Antibody variants against a flavodoxin-like domain

The target is a flavodoxin-like domain-containing protein, and the binder is an antibody Fv made of a VH and a VL chain. The site covers one helix, the loop and strand that follow it, and acidic patches on either side.

Target sequence: MDYQGKKCLIAYFSHAGMNYVSGKIVDLPVGNTERAAQMLRLFTGGDLFHIRTASVYPNDYQEVVKIAKKEKADNARPVLERDIDSIDDYDVIFLGYPNWCGTMPMALWTFLENHDFTDKTIYPFCTHEGSGVGHSLEDIHALCPTAKLGKSLALLGTTIEDAEDDIRRWLRD

Starting Fv: VH: QVQLVQSGAEVKKPGASVKVSCKASGYTFTDYYMNWVRQAPGQGLEWMGEISRGGRFKYYDEKFQGRVTMTRDTSISTAYMELSRLRSDDTAVYYCARADHDSGFSADYWGQGTTVTVSS VL: DIQMTQSPSFLSASVGDRVTITCRASQSINKFLAWYQQKPEKAPKRLIYKASTLDSGVPSRFSGSGSGTEFTLTISSLQPEDFATYYCQQALGIHLTFGQGTKLEIK

Structure prediction before any mutation:
Amino acid sequence: MDYQGKKCLIAYFSHAGMNYVSGKIVDLPVGNTERAAQMLRLFTGGDLFHIRTASVYPNDYQEVVKIAKKEKADNARPVLERDIDSIDDYDVIFLGYPNWCGTMPMALWTFLENHDFTDKTIYPFCTHEGSGVGHSLEDIHALCPTAKLGKSLALLGTTIEDAEDDIRRWLRD
Amino acid sequence: QVQLVQSGAEVKKPGASVKVSCKASGYTFTDYYMNWVRQAPGQGLEWMGEISRGGRFKYYDEKFQGRVTMTRDTSISTAYMELSRLRSDDTAVYYCARADHDSGFSADYWGQGTTVTVSS
Amino acid sequence: DIQMTQSPSFLSASVGDRVTITCRASQSINKFLAWYQQKPEKAPKRLIYKASTLDSGVPSRFSGSGSGTEFTLTISSLQPEDFATYYCQQALGIHLTFGQGTKLEIK
């Protein structure tokens, strides 16, 4: 993985609060994708950008799932609370997201469509509870055809506390 | 030798703003994040926010969101924290503190502190 | 935000004593915890980062341990200059929250 000596952006979507983890609904003060993004910041020195929607997702897990399914079905572009002005200064983009409905949350479409990723390298990292990356890599490629799509990392949310070694191995590869 | 030198003490009225400067020397300013931490009299340390190495990203605690602005001027190696709509409970010592990813984003060097007193 | 709770809030001990201060995180922070010492009228000074790595120039009587949610700072043989307030801080991510502090007085 060719990130050392380069400017890295860690752009991620994460939902804190009530989440499905290891067969249970658990209150997470910091969501699993955000945990992974924080470790990446520690290891790479990259700048964190938390992709947030202007409309707040509810705390209730089942309501979030319902909204996520509707957003996907409608091919929605949720409005972002804020966006960065430009990614031109970054060579490497670490793109982080939970697997929602077999792919990334629709807020990622809003972010990816708003910026030019030509000649940038994207390294996806996806948190999940058993479904892996789903269709997300194909969706990223379709949205960013002029970017280099690098090696992805799938992280099980249930064991996110133990993900340090997985992330370090991924960064060395 | 790393140094963080802050601007002098300030006395302000409620409703005013204060801008504290933190001039860095002895290291490459743009390689490190800058944090702002305050301490009210007799109280503990309260993290206010952090500004990224290039100044593009600012991460504020919710308590200060909407009242605090953190900036940095890389041409003179100086970070700034501005707090608006001051209240008497904003009376505190304000510190700048340097952090980087090599130390787990903990603060390895601190400014001397700037006392801000808010009184009518 | 991840809450950091220190215990005890206040501690009185004699020179030569072994002192232990604990810090609990509301969610796992792995090993990314720092310890600071603050003397009256002074800026804080970092003692330990990444839970157990001693900062340069810090006396070897200071040590740190723990991971996940439970952490300790130990002073193996208390000295008069160790009179101070001690803070833990989670240093994993954004919102680098501090514990409420432990004031250590020397008898």

Antibody residues are labelled VH or VL, and unlabelled residues belong to the target. Numbering runs sequentially along each chain. Nothing here was measured, and all structures and effects come from a structure prediction model.

The helix presents Gln38, Arg41 and Leu42, the loop Gly45, and the strand Asp47, Leu48 and Phe49. Asp85 and Asp89 lie toward VH, and Glu161 and Glu164 toward VL. In the starting complex, VH Glu50 forms a salt bridge with Arg41, VH Tyr33 hydrogen bonds to Asp47, and VH Phe57 and VH Tyr59 lie against the strand. Each mutant is compared with the parent sequence, meaning the best design up to that point.

1. VH Ser52Arg is predicted to diminish binding. This CDR-H2 serine only grazes Asp47, so arginine might seem a good way to reach the acid. However, the model cannot place the mutant reliably, leaving no new contacts to interpret. One possibility is that a long side chain does not fit here.

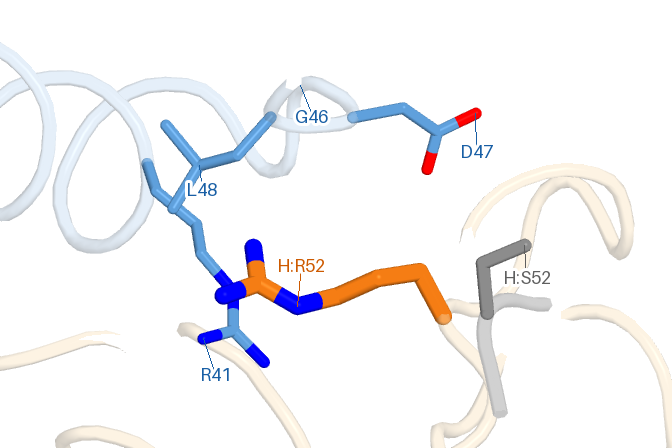
VH Ser52Arg overlaid on the parent pose, with the old side chain in gray, the new one in orange, and target residues Arg41, Gly46, Asp47 and Leu48 in blue. The close-ups each come from a single predicted structure, whose polar contacts are dashed; the discussion ignores those that don't recur across predictions.

2. With VH Glu50Trp + VL Ser28Asn, the modelled interaction gets weaker. In the parent sequence, VH Glu50 in CDR-H2 pairs with Arg41, while VL Ser28 in CDR-L1 touches Glu161 and hydrogen bonds to Arg35 through its backbone. The mutant has no dependable pose. Replacing a salt bridge partner with a bulky neutral ring is a plausible cause, but neither change is tested alone.

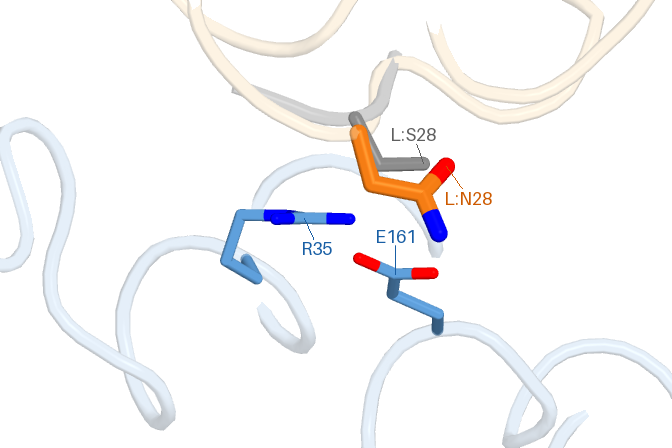
VL Ser28Asn overlaid on the parent pose, beside Arg35 and Glu161.

3. VL Phe32Trp is predicted to boost binding. Both the old and the new ring at this CDR-L1 position rest against Leu42. The larger indole may cover that hydrophobic part of the helix more fully, though the contacts show no clear difference. The change is carried forward into the parent sequence.

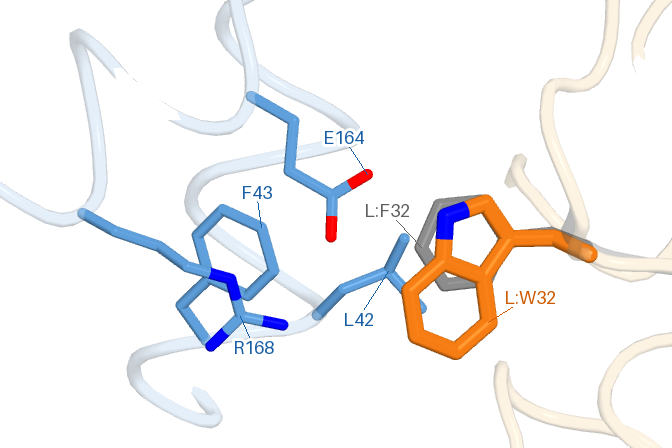
VL Phe32Trp with Leu42, Phe43, Glu164 and Arg168.

4. VL Ala91Asn makes the antibody far more likely to bind, by the model. Alanine and asparagine both make only glancing contact with Leu42 from CDR-L3, so the local contacts do not explain the gain. Elsewhere, VH Arg53 gains a salt bridge to Asp47, and VH Arg56 gains one to Asp85. Meanwhile VH Tyr33 loses a hydrogen bond to the Gly46 backbone, VH Arg53 its packing against Gly45, and VL Ser28 its contact with Glu161. The asparagine may act indirectly by adjusting how the Fv sits, and it is kept.

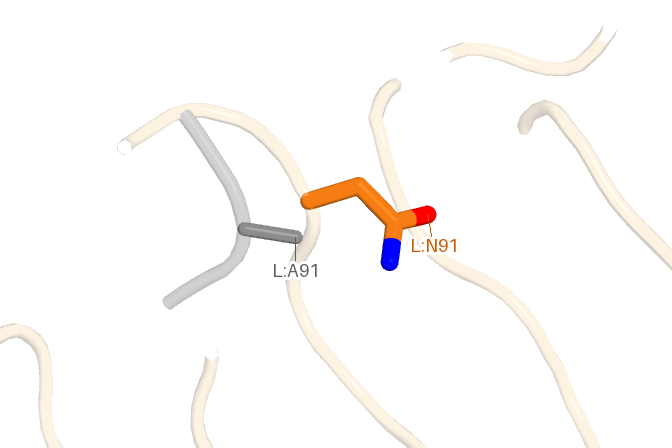
VL Ala91Asn, with no target residue near enough to be drawn.

5. For VH Arg53Tyr + VH Asp100Leu, the modelled interaction gets stronger. In CDR-H2, tyrosine keeps the arginine's hydrogen bond to the Gly45 backbone and trades the Asp47 salt bridge for close contact with Gly45 and Asp47. Glycine leaves the backbone exposed, which can suit a flat ring. VH Arg56 also gains contact with Tyr90. VH position 100, in CDR-H3, has no consistent target contact before or after, but could matter indirectly. The credit cannot be divided, and both changes join the parent sequence.

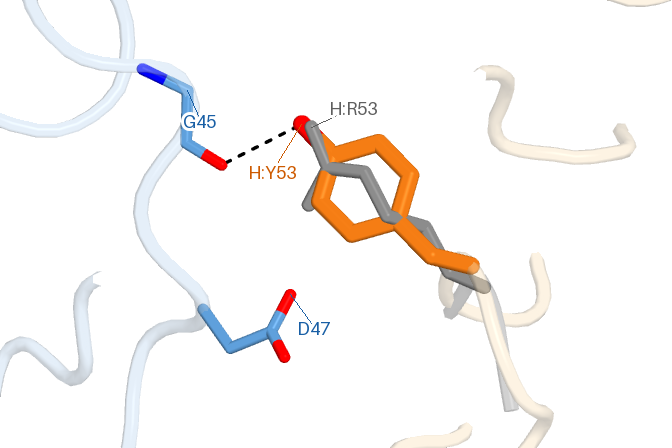
VH Arg53Tyr next to Gly45 and Asp47.

6. VH Ser52Lys is predicted to diminish binding sharply. Serine again makes only faint contact with Asp47, and the lysine mutant yields no trustworthy complex. Arginine and lysine both fare poorly despite the nearby acid, which suggests that limited room outweighs charge attraction here.

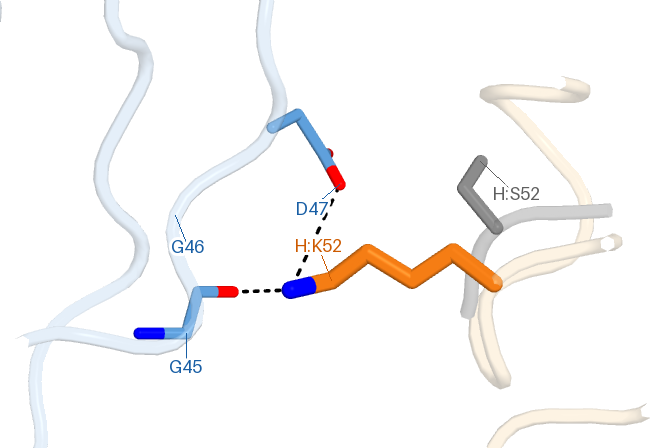
VH Ser52Lys with Gly45, Gly46 and Asp47.

7. VL Gly93Arg + VL Ile94Val leaves predicted binding about the same. In CDR-L3, the glycine only brushes Gln38 and Arg41, whereas arginine lies against Val30 and Gln38 but brings its positive charge near Arg35. Valine gives up the isoleucine's contact with Leu48, touches Arg41 and hydrogen bonds to Gln38 through its backbone. Gains and costs may cancel, and neither change is kept.

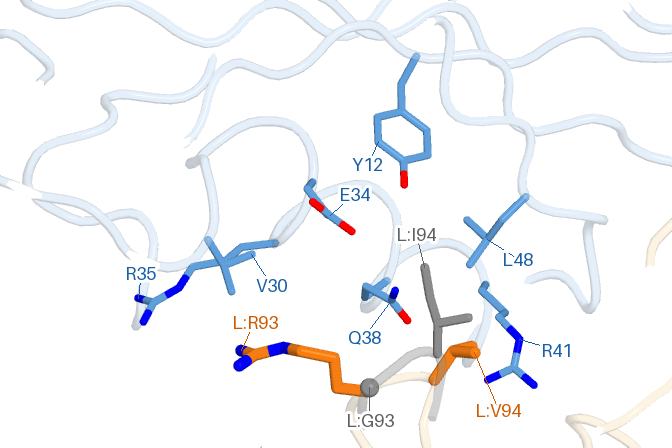
VL Gly93Arg + VL Ile94Val among Val30, Arg35, Gln38, Arg41 and Leu48.

8. The VH Phe57Ile + VH His101Leu mutant is much less likely to bind, by the model. VH Phe57 in CDR-H2 normally sits among Leu9, Asp47, Phe49 and Ile84, and VH His101 in CDR-H3 covers Thr44 and Gly45. The mutant's placement is too uncertain to read. Both changes swap a flat ring for a branched aliphatic group, so shape may matter more than hydrophobicity alone, though either could be responsible.

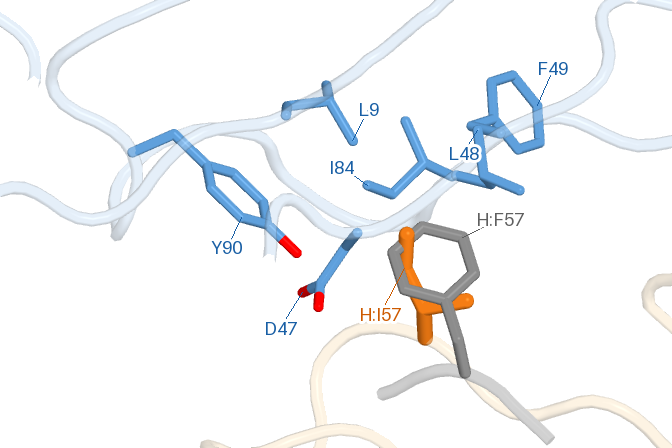
VH Phe57Ile with Leu9, Asp47, Phe49 and Ile84.

9. With VH Phe105Gly, the modelled interaction gets far weaker. This CDR-H3 ring lies over Arg41 and Gly45, and without it the model settles on no reliable arrangement. As a single change, it points directly to the importance of the phenylalanine. Glycine removes packing surface at the centre of the site and may also loosen the loop.

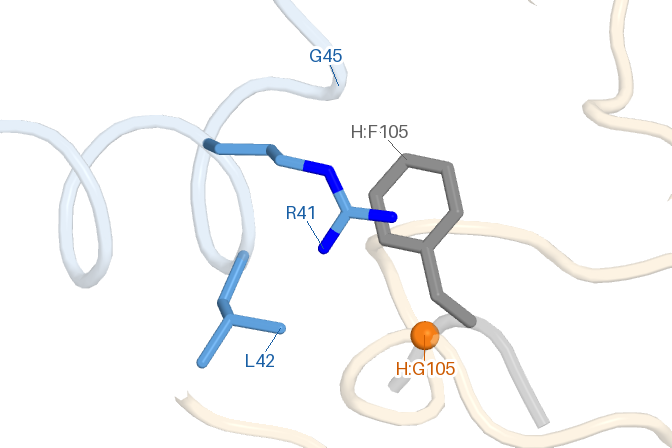
VH Phe105Gly beside Arg41, Leu42 and Gly45.

10. Predicted binding is essentially unchanged by VH Arg56Ile. The CDR-H2 arginine forms salt bridges with Asp85 and Asp89, hydrogen bonds to the Ser86 backbone and touches Tyr90. Isoleucine simply rests against Asp89 and Tyr90. Elsewhere, VH His101 gains contact with Leu42, and VL Trp32 loses a hydrogen bond to Glu164 that it makes in the current parent sequence. These polar links may contribute little overall, as is common where water competes for them, or the new packing may compensate. Arginine stays.

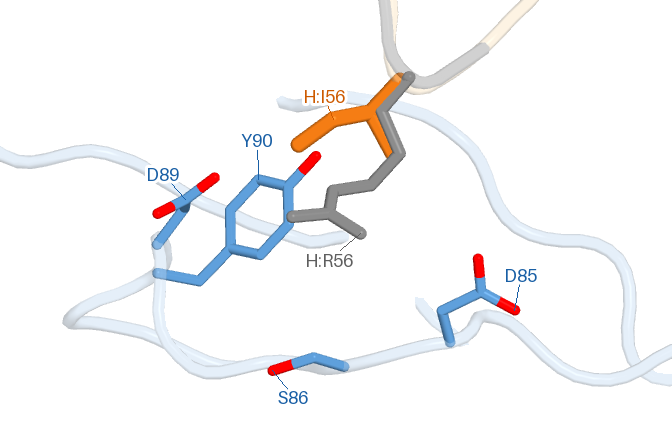
VH Arg56Ile with Asp85, Ser86, Asp89 and Tyr90.

11. VH Arg56Lys + VL Asn91Asp is predicted to diminish binding greatly. Lysine keeps the arginine's contacts except the Asp85 salt bridge. Aspartate still skims Leu42 but loses the asparagine's faint contact with Arg41. VH Phe105 leaves Gly45, VL Trp32 loses its Glu164 hydrogen bond, and VH His101 picks up Leu42. Since VH position 56 tolerates isoleucine, suspicion falls on the new negative charge at VL position 91, although this pair does not isolate it.

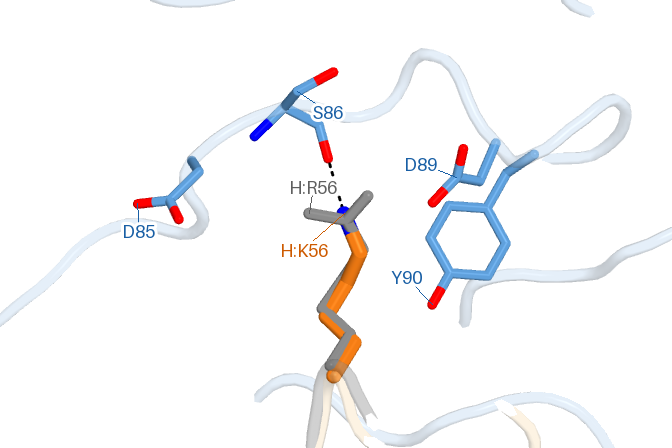
VH Arg56Lys near Asp85, Ser86, Asp89 and Tyr90.

12. By the model, VH Tyr53Val is less likely to bind. Tyrosine hydrogen bonds to the Gly45 backbone and lies against Gly45 and Asp47, while valine makes no lasting target contact. VH Arg56 also loses Tyr90, and VH Phe105 shifts from Gly45 to Leu42. Tyrosine and arginine can both reach the loop and donate a hydrogen bond, whereas the valine side chain has no donor and is probably too short.

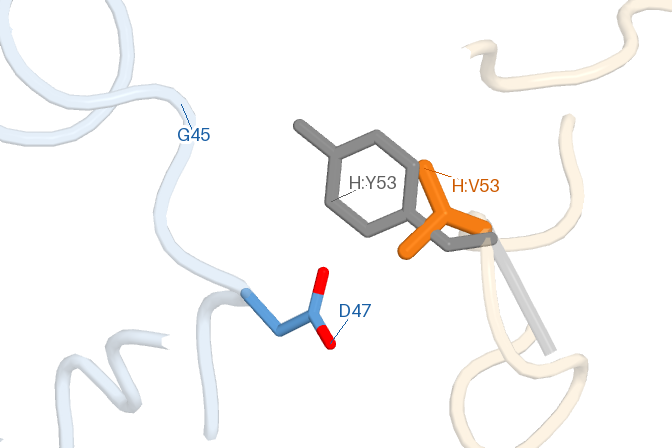
VH Tyr53Val beside Gly45 and Asp47.

13. VL Trp32Leu + VL Gly93His weakens the modelled interaction. In the parent sequence, the tryptophan spans Leu42, Phe43 and Glu164 and hydrogen bonds to the last. Leucine retains only Leu42. Histidine makes marginal contact with Val30 and Gln38, much as glycine does with Gln38 and Arg41. New contacts from VH His101 to Leu42 and VL Ile94 to Arg41 do not make up the difference. Lost aromatic coverage would agree with mutant 3, but the histidine may contribute.

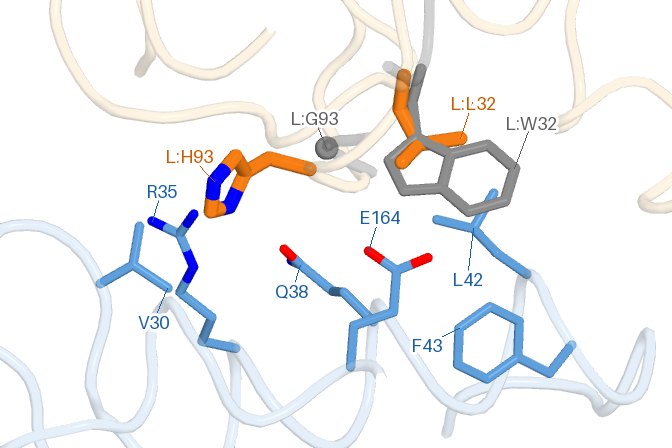
VL Trp32Leu + VL Gly93His with Val30, Gln38, Leu42, Phe43 and Glu164.

14. VH Phe57Ile + VH His101Thr brings a large drop in predicted binding. Isoleucine keeps Asp47 but loses Leu9, Phe49 and Ile84. Threonine keeps Gly45, loses Thr44 and hydrogen bonds to the Leu42 backbone. VH Phe105 gains Leu42, while the hydrogen bonds from VH Arg56 to Ser86 and VL Trp32 to Glu164 disappear. Both mutants containing VH Phe57Ile do badly, implicating the uncovered hydrophobic patch, but both also remove VH His101.

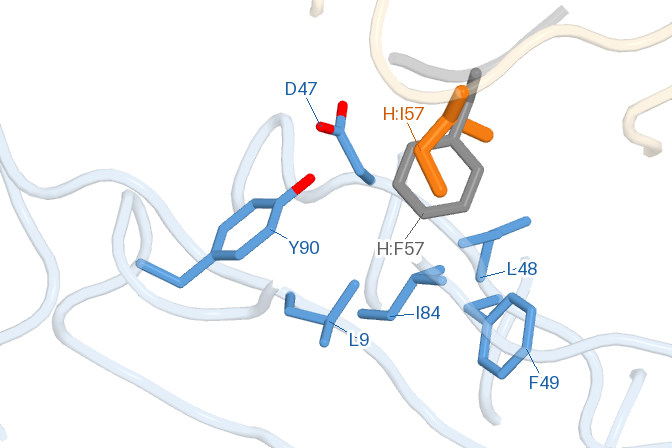
VH Phe57Ile shown with Leu9, Asp47, Leu48, Phe49, Ile84 and Tyr90.

15. With VH Tyr33Gln + VL Leu92Tyr, the antibody is far less likely to bind, by the model. In CDR-H1, glutamine loses the tyrosine's hydrogen bond to Asp47 and scarcely reaches Gly45. In CDR-L3, the leucine lightly touches Gln38 and Leu42, and its larger replacement makes similarly faint contact with Arg35, Met39, Leu42 and Glu161. VH Tyr53 and VH Phe105 both lose their hold on Gly45, the latter gaining Leu42. VH Tyr33 may help position those rings, though the added bulk in VL could also displace them.

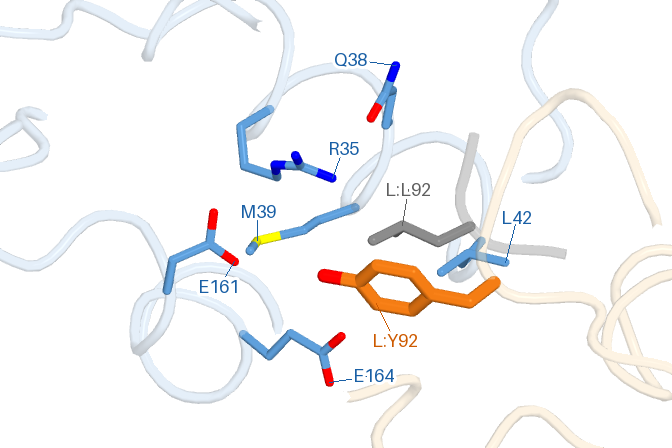
VL Leu92Tyr among Arg35, Gln38, Met39, Leu42 and Glu161.

The best design overall is mutant 5, which carries VH Arg53Tyr + VH Asp100Leu + VL Phe32Trp + VL Ala91Asn. It is predicted to bind far better than the starting Fv, and the model is confident in its interface.

Final Fv: VH: QVQLVQSGAEVKKPGASVKVSCKASGYTFTDYYMNWVRQAPGQGLEWMGEISYGGRFKYYDEKFQGRVTMTRDTSISTAYMELSRLRSDDTAVYYCARALHDSGFSADYWGQGTTVTVSS VL: DIQMTQSPSFLSASVGDRVTITCRASQSINKWLAWYQQKPEKAPKRLIYKASTLDSGVPSRFSGSGSGTEFTLTISSLQPEDFATYYCQQNLGIHLTFGQGTKLEIK

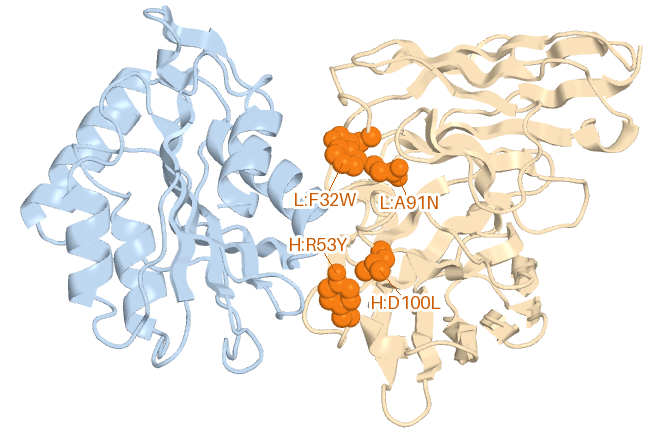
The whole final complex, with the target in pale blue, the antibody in pale orange and the side chains that differ from the start as orange spheres.

Against this target, the predictions favor rings spread over the helix, loop and strand. The clearest evidence comes from single changes, which support phenylalanine at VH 105 over Arg41 and Gly45, tyrosine at VH 53 against Gly45 and Asp47, and tryptophan at VL 32 on Leu42. Asparagine at VL 91 is strongly favored over alanine despite making little direct contact.

Paired changes give less certain support for VH Phe57 on the hydrophobic patch around Phe49, VH His101 on the loop, VH Tyr33 as a hydrogen bond donor to Asp47, and an acid at VH 50 opposite Arg41. VH Tyr59 also contacts Leu48 but is never varied.

The predictions disfavor long basic side chains at VH 52, smaller replacements for the interface rings, and possibly a negative charge at VL 91. Salt bridges alone are a poor guide here, since VH 56 does about as well in the model with isoleucine as with arginine.